The target was a YlxR domain-containing protein from Bacilli: MKKRKIPMRKSVVSGEMKPKKELVRITRSKEGEVALDPTGKLPGRGAYVDLDPAEVQKAWDKKILDRVLETKLSDEFYQELLDYVTHQKARKELFGDGK

The starting binder was an antibody Fv: VH: QVQLVQSGSELKKPGASVRISCKASGYPFINYAINWVRQAPGQGLEWMGWINTDTGEPTYAQAFTGRFVFSLDTSVNTAYLQINSLEAGDTAVYYCARGFLNFPLELHYWGQGTLVTVSS VL: QSALTQPPSASGSPGQSVTISCTGTSSDIGAYNFVSWYQQHPGSAPKLIIYEVTKRKSGVPDRFSGSKSGNTASLTVSGLQAEDEADYYCSSITTSARLVFGGGTKLTVL

A model of the two together, with the target as the first chain:
């Protein structure tokens, strides 16, 4: 009997286990560079955040990613992350899987 | 800091080919899309299409489905625009511009542009 | 010609406000809130100044603002300064997932 397994990750903001496709990865490289990692292919320490503007705003307000990644994240980075997670429904309609 | 640095200007004869490079730095190349935008002398901006840097799949605007080829070399964080069978009407500045991989058509960062002149 | 219609020119004196219109259709500006404005000085690449109709790109002065109503988007430059003299292009994302630009507006500071 073959078991289907959906990759799950824990959001550092909500604390919920969610399918990996409902999250976005943020990485910190060995050199300390923080990057948005939508493909999940970058090396380094990773944290997952919900594809939800309200959760990203909470992370920004509380500096959650700064604690988790043990480095200071700029307001410009948090704004980029917020922009990235905004309009996910429209993105799927226009550029995502279509289905 | 995000940078897109394009190759230098080109002077070509009709019928030749040209390849413009766009080298990215300051961010993870495979996580953002690259668009190409044309601007003929004294004219406005014209969207040519974009390339998915993760998959390598190009999307071309209708007018650019023939002689124009988008490609990548991810080992050097570089996108390419090749124009085959050059015509005088291809004389323009060509820009690369970066968008989100999941939302590619919002162009937050631009290269400096590459002038291609096609003259007999 | 271009999918989005802009006036070819606009002008104002220093300290005044100027509004540049960008008119599209229900299949672009009217469909989504994905309107952007780009500023281009002579000899330079375009620079994003406004995205998602009203959002200013980091480092853009708050005297730049955007809005839309129906199928028309607007860029307003208040407190006009000499360095605002440039070409301005609007853009939208269509329901067919294509990027379209306006024809551009040359803003002159008198």
């Amino acid at each position: 009997m073959k078991k289907r397994k959906i990759p799950m990750r824990k959001s550092v903001v909500s604390g919920e286990m969610k399918p990996k496709k409902e999250l976005v990865r943020i990485t910190r490289s060995k050199e300390g560079e923080v990057a948005l990692d939508p493909t999940g292919k970058l090396p380094g320490r990773g944290a997952y955040v919900d594809l939800d503007p309200a959760e990203v705003q909470k992370a920004w307000d509380k500096k959650i990613l700064d604690r988790v990644l043990e480095t200071k994240l700029s307001d410009e980075f948090y704004q980029e992350l917020l922009d990235y997670v905004t309009h996910q429904k429209a993105r799927k309609e226009l550029f995502g899987d279509g289905k | 800091q995000v940078q897109l640095v394009q190759s230098g200007s080109e002077l070509k004869k009709p019928g030749a080919s040209v390849r413009i490079s766009c080298k990215a730095s300051g961010y993870p190349f495979i996580n953002y899309a690259i668009n190409w935008v044309r601007q003929a002398p004294g004219q406005g901006l014209e969207w040519m299409g974009w390339i998915n840097t993760d998959t390598g799949e190009p999307t071309y605007a209708q007018a650019f489905t023939g002689r124009f080829v988008f490609s990548l070399d991810t080992s050097v964080n570089t996108a390419y625009l090749q124009i085959n069978s050059l015509e005088a009407g291809d004389t323009a500045v060509y820009y690369c511009a970066r968008g989100f991989l999941n939302f590619p058509l919002e162009l937050h960062y631009w290269g400096q542009g590459t002038l291609v002149t096609v003259s007999s | 010609q271009s999918a989005l219609t802009q006036p070819p020119s606009a002008s104002g004196s220093p300290g005044q406000s100027v509004t540049i219109s960008c008119t599209g259709t229900s299949s672009d500006i009217g469909a989504y809130n994905f309107v952007s404005w780009y500023q281009q000085h002579p000899g330079s690449a375009p620079k994003l100044i406004i995205y998602e109709v009203t959002k200013r790109k980091s480092g853009v002065p708050d005297r730049f603002s955007g809005s839309k109503s129906g199928n028309t988007a607007s860029l307003t430059v208040s407190g006009l300064q000499a360095e605002d003299e440039a070409d301005y292009y609007c853009s939208s994302i269509t329901t067919s997932a294509r990027l379209v630009f306006g024809g551009g507006t040359k803003l002159t500071v008198l």

The site combined a helical face of the target, from Gln79 to Phe95, with a strand and loop from Ala35 to Leu42. Numbering runs sequentially along each chain, without an antibody scheme; antibody residues are marked heavy-chain or light-chain, and all others are the target's. Every structure and outcome here reflects a model's prediction, and none was measured in a laboratory.

## Design 1

Heavy-chain p.Phe100Tyr altered a CDR-H3 ring lying against target Leu36, Glu80, Asp83 and Tyr84. Light-chain p.Tyr51Asp replaced a framework hydrogen bond partner of Asp83, and heavy-chain p.Tyr109Ser a residue without lasting contacts.

Relative to the starting antibody, this was expected to reduce affinity. The pose shifted, and none of the new residues held the target. Placing a carboxylate near Asp83 may have been repulsive.

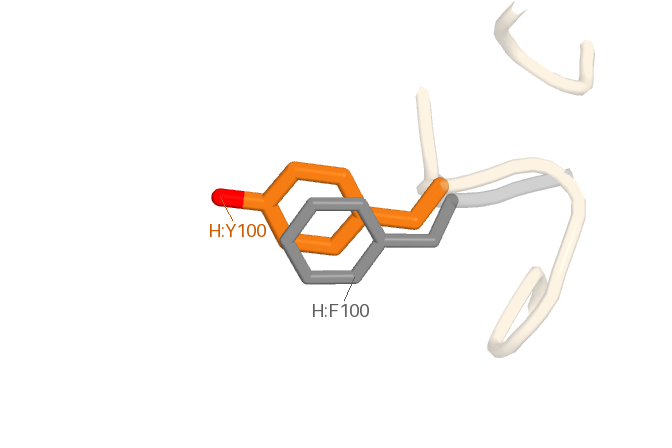
Heavy-chain p.Phe100Tyr is shown with the old binder laid onto the new pose, old side chain gray and new orange; target residues, blue in other close-ups, are too distant to appear. The close-ups each come from a single predicted structure, whose polar contacts are dashed; the text follows the consensus of the predictions, so the two can differ.

## Design 2

Heavy-chain Asn31, in CDR-H1, hydrogen-bonded to target Asp37, Thr39 and the Leu36 backbone. Heavy-chain Asp54, in CDR-H2, formed a salt bridge with Lys41, and heavy-chain Leu105 touched Phe95. They underwent p.Asn31Trp, p.Asp54Trp and p.Leu105Met.

A large reduction in affinity was expected. No reliable complex emerged, perhaps because bulky indoles could not reproduce the polar pairing with the target's loop.

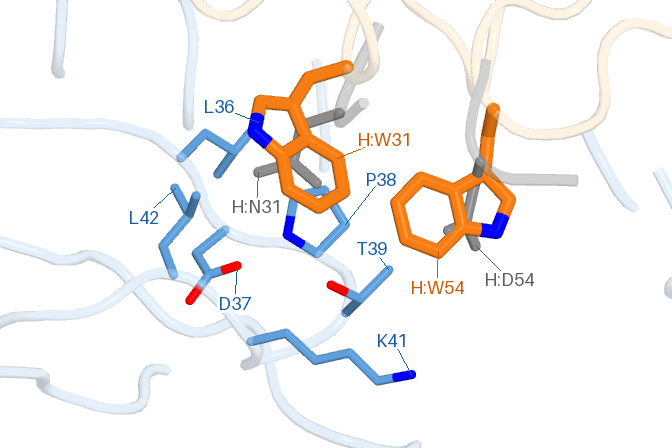
Heavy-chain p.Asn31Trp and p.Asp54Trp are shown with target Leu36 through Thr39, Lys41 and Leu42.

## Design 3

Heavy-chain p.Tyr32Gln and p.Asn102Arg replaced hydrogen bond partners of target Glu80 and Tyr84, respectively, while heavy-chain p.Asp54Gly removed the Lys41 salt bridge partner.

The combination was expected to reduce affinity sharply, and its placement was uncertain. The old asparagine also lay against Arg91, so arginine there might have met charge repulsion.

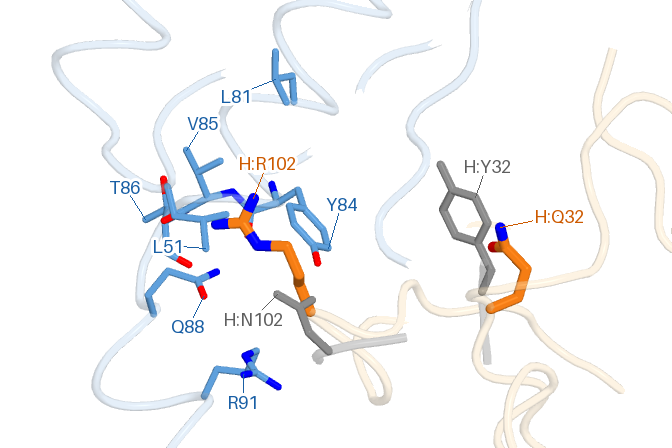
Heavy-chain p.Asn102Arg and p.Tyr32Gln are overlaid on the earlier pose near target Leu81, Tyr84, Gln88 and Arg91.

## Design 4

Heavy-chain p.Phe103Tyr altered a ring touching target Arg91 and Phe95. Light-chain p.Phe34Met replaced one against His87, Ala90 and Leu94, and light-chain p.Tyr51Val one bonded to Asp83.

Affinity was expected to fall steeply. The model found no convincing arrangement; plausibly, methionine and valine covered the helix less well than flat rings, and valine could offer no side-chain hydrogen bond.

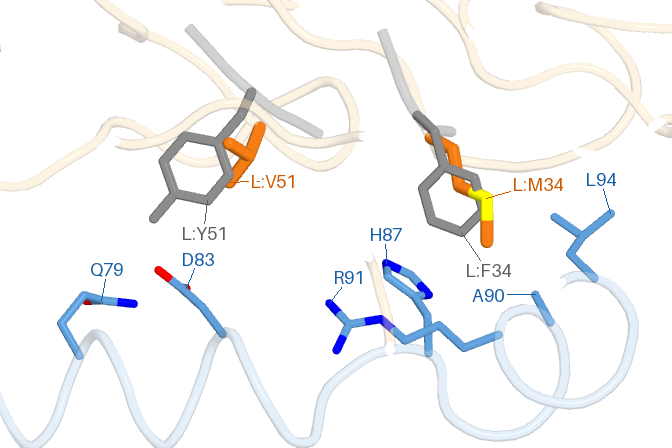
Light-chain p.Phe34Met and p.Tyr51Val appear with target Asp83, His87, Ala90 and Leu94.

## Design 5

Heavy-chain p.Asp54Gly removed the side chain touching target Thr39 and Lys41. Heavy-chain p.Glu106Met and light-chain p.Thr54Ser, in CDR-H3 and CDR-L2, changed residues with no persistent contact.

These changes were expected to enhance affinity greatly, and all were carried into the new running best. The glycine only grazed its former partners, the methionine brushed Asp83, and the serine stayed clear. Elsewhere, heavy-chain Asn31 gained a hydrogen bond to the Thr39 backbone, heavy-chain Tyr32 reached Leu36 and heavy-chain Phe100 reached His87, while heavy-chain Pro104 and Leu105 left Phe95. A subtle reseating may have helped, but the contacts did not single out a responsible change.

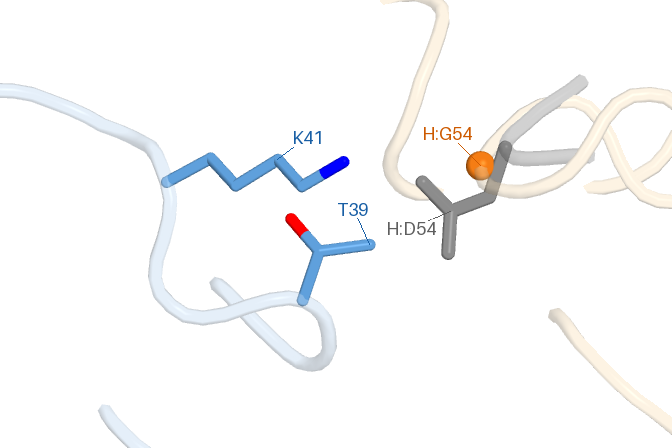
Heavy-chain p.Asp54Gly is shown beside target Thr39 and Lys41.

## Design 6

Heavy-chain p.Asn31His replaced the asparagine bonded into the target's loop, and heavy-chain p.Asn102Trp a residue whose backbone now bonded to Arg91. Light-chain p.Tyr51Asn shortened a partner of Asp83.

Against the new running best, this was expected to reduce affinity substantially. The pose moved, and the tryptophan spread over Leu36, Glu80, Asp83, Tyr84 and Arg91. However, the histidine touched only Leu42 and the new asparagine lost Asp83. Added surface apparently could not compensate for the lost hydrogen bonds.

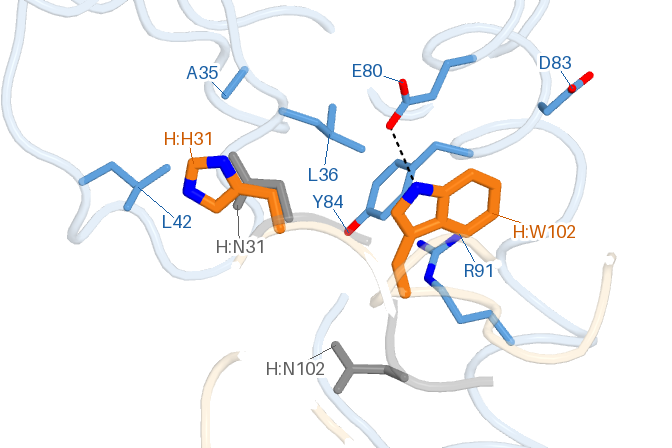
Heavy-chain p.Asn102Trp and p.Asn31His appear near target Leu42, Glu80, Tyr84 and Arg91, with the old binder laid onto the new pose.

## Design 7

Heavy-chain p.Gly54Asp and p.Met106Glu restored the original residues at positions that had been grazing the target's loop and Asp83, respectively. Heavy-chain p.Asn102Gly removed a side chain resting against Arg91.

The result was expected to enhance affinity and became the running best, with all its changes kept. The aspartate recovered Thr39 and the Lys41 salt bridge, the glutamate made no lasting contact, and the glycine only skimmed Arg91. Renewed charge pairing may have contributed, as may glycine's freedom to adopt unusual backbone angles in CDR-H3.

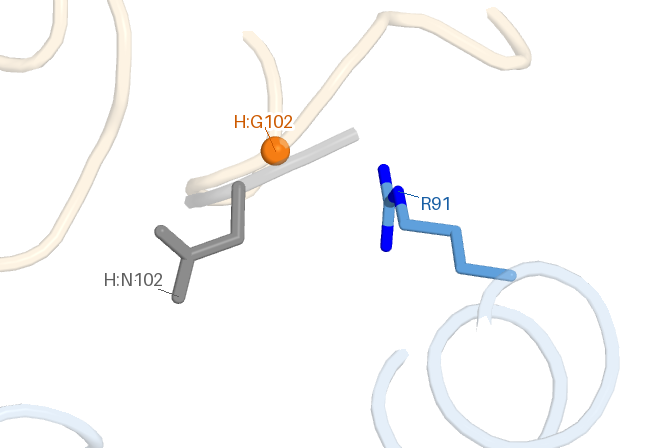
Heavy-chain p.Asn102Gly is shown next to target Arg91.

## Design 8

Heavy-chain p.Asp54Arg reversed the charge facing target Lys41, and heavy-chain p.Phe103Ile replaced the ring against Arg91, Leu94 and Phe95. Light-chain p.Thr95Asp changed a CDR-L3 residue just brushing Phe95.

The expected effect was a large drop in affinity. The isoleucine contacted His87, Ala90, Arg91 and Phe95, and the aspartate grazed Leu94. The arginine kept only Thr39, and heavy-chain Asn31 lost Asp37, suggesting that a positive charge near Lys41 loosened the hold on the loop.

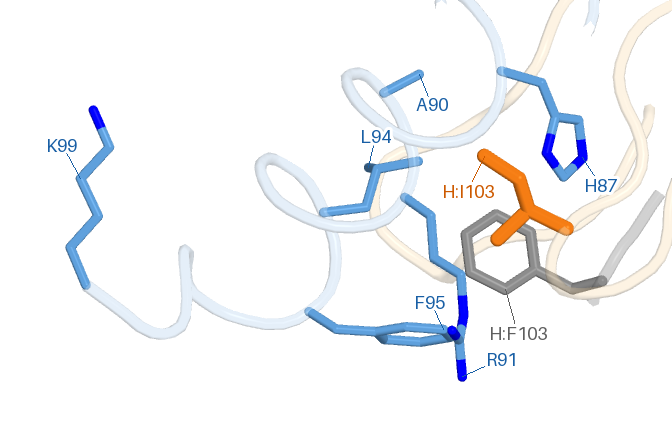
Heavy-chain p.Phe103Ile appears among target His87, Ala90, Arg91, Leu94 and Phe95.

## Design 9

Heavy-chain p.Phe103His and light-chain p.Tyr32Asn replaced rings that both touched target Leu94. Light-chain p.Tyr51His changed the tyrosine bonded to Asp83.

Together they were expected to reduce affinity severely. No dependable pose resulted, possibly because smaller, more polar side chains suited the hydrophobic Leu94 and Phe95 patch poorly.

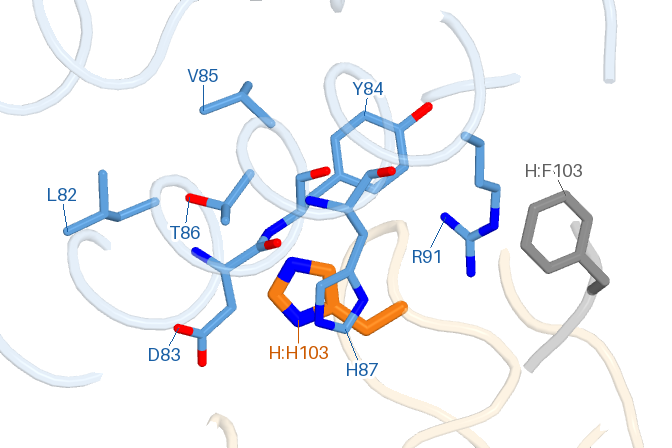
Heavy-chain p.Phe103His is overlaid on the earlier pose near target Tyr84, His87 and Arg91.

## Design 10

Heavy-chain p.Leu101Ala trimmed a residue grazing target Pro38, Thr39 and Gln88, and heavy-chain p.Leu105Ser one resting on His87. Light-chain p.Glu52Tyr removed a negative charge close to Asp83.

Much weaker affinity was expected. The tyrosine lay against Asp83 and Thr86 and bonded to the Asp83 backbone, but the shortened residues hardly reached the target. Heavy-chain Asn31 and Phe100 also lost contacts, so the leucines may have supported the surrounding interface.

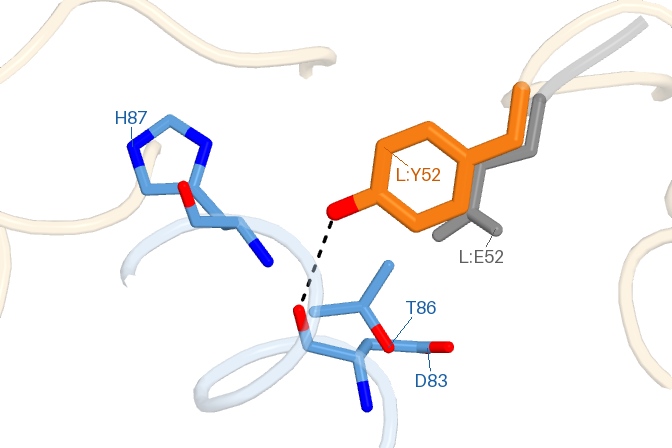
Light-chain p.Glu52Tyr is shown with target Asp83, Thr86 and His87.

## Design 11

Heavy-chain p.Tyr32Ser and p.Phe100Asp replaced rings that both contacted target Leu36 and Glu80. Light-chain p.Lys55Arg altered a salt bridge partner of Asp83.

This design was expected to reduce affinity markedly and could not be placed reliably. Aspartate between the acidic Glu80 and Asp83 was a likely liability, whereas the arginine at least preserved its position's charge.

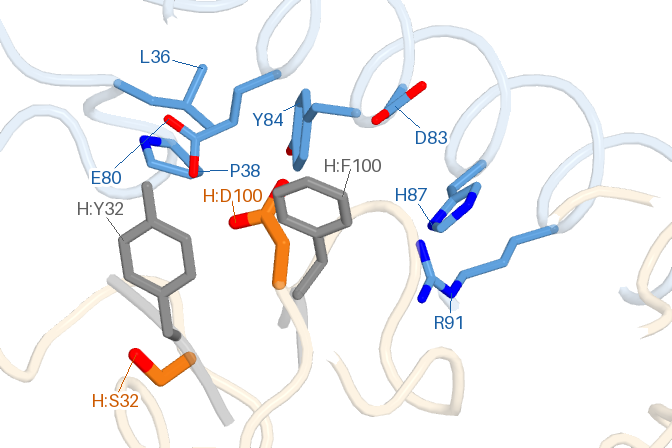
Heavy-chain p.Phe100Asp and p.Tyr32Ser are overlaid on the earlier pose near target Leu36, Glu80, Asp83 and Tyr84.

## Design 12

Heavy-chain p.Asp54Gly again removed the partner of target Lys41. Heavy-chain p.Gly99Ser and p.Gly102Asp added side chains where the former glycine had no stable contact and the latter skimmed Arg91.

A reduction in affinity was expected. The serine remained unengaged, while the new aspartate lay against Arg91 and bonded to it through its backbone. That may not have offset the lost salt bridge or a stiffer CDR-H3.

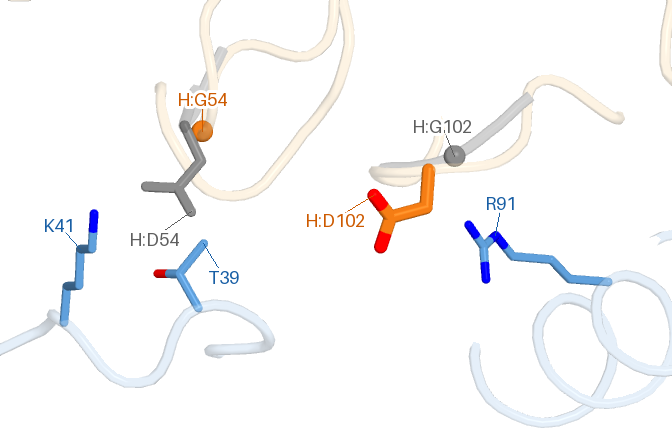
Heavy-chain p.Gly102Asp and p.Asp54Gly appear with target Thr39, Lys41 and Arg91.

## Design 13

Light-chain p.Phe34Tyr added a hydroxyl to the ring touching target Thr86 and Ala90. Light-chain p.Thr95Gly and p.Ser96Arg changed residues at the fringe of Phe95.

Affinity was expected to stay about the same, and the running best was retained. The tyrosine kept Ala90, while the other new residues fell out of contact. This edge of CDR-L3 probably contributed little.

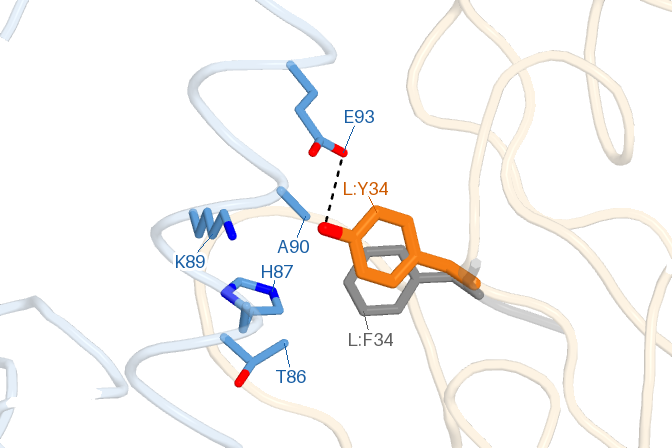
Light-chain p.Phe34Tyr is shown near target Thr86, His87 and Ala90.

## Design 14

Heavy-chain p.Phe100Tyr modified the ring among target Leu36, Glu80, Asp83, Tyr84 and His87. Heavy-chain p.Pro104Met replaced a residue now off the interface, and heavy-chain p.His108Tyr one brushing Asp83.

The set was expected to reduce affinity heavily, with no trustworthy pose. The hydroxyl may have crowded a snug site, or losing proline may have unsettled CDR-H3.

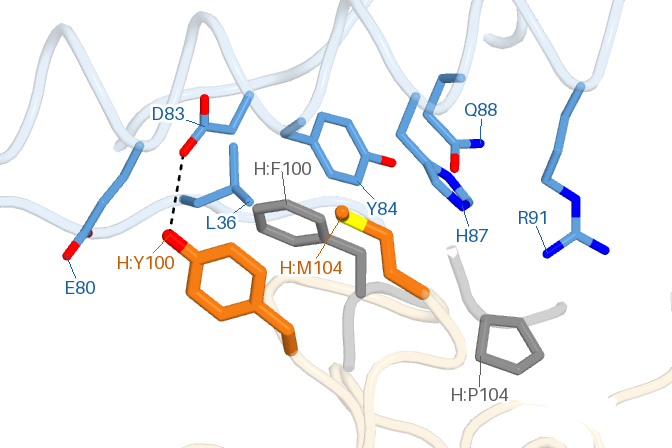
Heavy-chain p.Phe100Tyr and p.Pro104Met appear with target Leu36, Glu80, Asp83, Tyr84 and His87.

## Design 15

Heavy-chain p.Tyr32Leu and p.Phe100Leu exchanged the rings against target Leu36 and Glu80 for aliphatic side chains. Light-chain p.Tyr32Gly removed the ring touching Leu94.

Here affinity was expected to decline steeply. The binding position was unresolved, hinting that hydrophobicity alone could not replace aromatic shape and the tyrosine's hydrogen bond to Glu80.

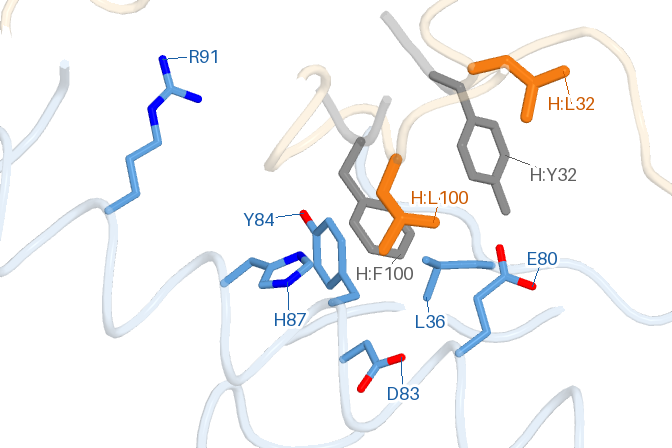
Heavy-chain p.Phe100Leu and p.Tyr32Leu are shown with target Leu36, Glu80, Asp83 and Tyr84.

## Design 16

Heavy-chain p.Asp54Glu lengthened the partner of target Lys41. Heavy-chain p.Phe100Tyr altered the ring between Leu36 and the helix, and heavy-chain p.Pro104Asp replaced the noncontacting proline.

These too were expected to reduce affinity greatly, leaving no credible complex. Every design with heavy-chain Tyr100 lost ground, suggesting that the hydroxyl fitted poorly, although it was never tested alone.

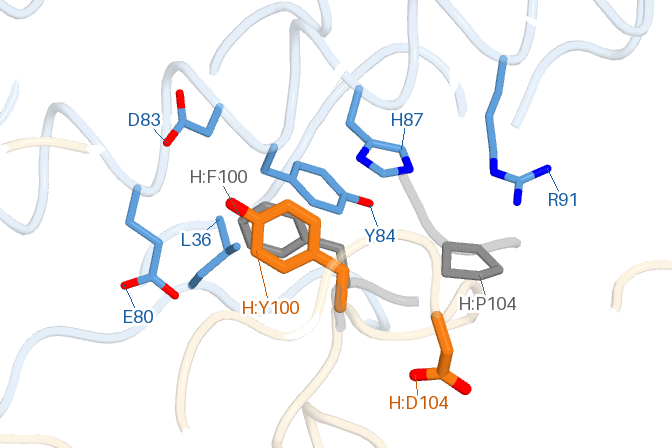
Heavy-chain p.Phe100Tyr and p.Pro104Asp appear near target Glu80, Asp83, Tyr84 and Arg91.

## Design 17

Heavy-chain p.Pro28Val changed a residue against target Leu42, and heavy-chain p.Asn31Gly removed the side chain bonded into the loop. Heavy-chain p.Leu101Arg put a charge where leucine had grazed Pro38, Thr39 and Gln88.

A major loss of affinity was expected. The model settled on no pose, perhaps because glycine could not supply asparagine's hydrogen bonds.

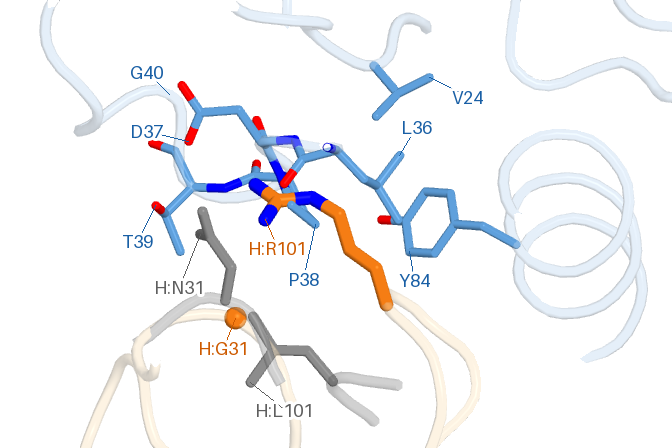
Heavy-chain p.Asn31Gly and p.Leu101Arg are overlaid on the earlier pose near target Leu36 through Gly40 and Tyr84.

## The resulting antibody

Design 7 was the best overall: VH: QVQLVQSGSELKKPGASVRISCKASGYPFINYAINWVRQAPGQGLEWMGWINTDTGEPTYAQAFTGRFVFSLDTSVNTAYLQINSLEAGDTAVYYCARGFLGFPLELHYWGQGTLVTVSS VL: QSALTQPPSASGSPGQSVTISCTGTSSDIGAYNFVSWYQQHPGSAPKLIIYEVSKRKSGVPDRFSGSKSGNTASLTVSGLQAEDEADYYCSSITTSARLVFGGGTKLTVL

It differed from the start only by heavy-chain p.Asn102Gly and light-chain p.Thr54Ser, neither tested alone. Its interface was modelled with confidence, and it was expected to have much higher affinity than the starting antibody.

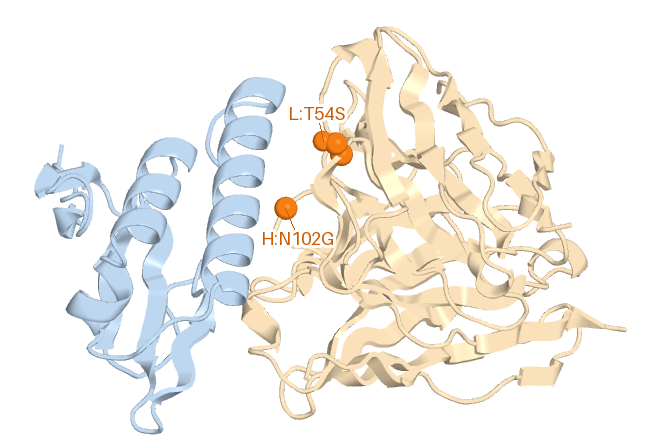
The final complex shows the target in pale blue and the binder in pale orange, with changed side chains as orange spheres.

At the target's loop, the predictions favored compact polar partners: heavy-chain Asn31 bonding to Leu36, Asp37 and Thr39, and heavy-chain Asp54 pairing with Lys41, although one improved design did without that salt bridge. Along the helix, they favored aromatics: heavy-chain Tyr32 and Phe100 around Leu36, Glu80 and Tyr84, heavy-chain Phe103 and light-chain Tyr32 at the Leu94 and Phe95 patch, and a ring at light-chain position 34 against Ala90. The target's acids were matched by hydrogen bond donors and positive charges, with heavy-chain Arg98 at Glu80 and light-chain Tyr51 and Lys55 at Asp83.

The predictions leaned toward glycine at heavy-chain position 102. They disfavored designs that added bulk against the target's loop, introduced like charges near Lys41 or Asp83, shortened the CDR-H3 leucines or replaced the central aromatics. Because changes always came in groups, each of these preferences remained an inference.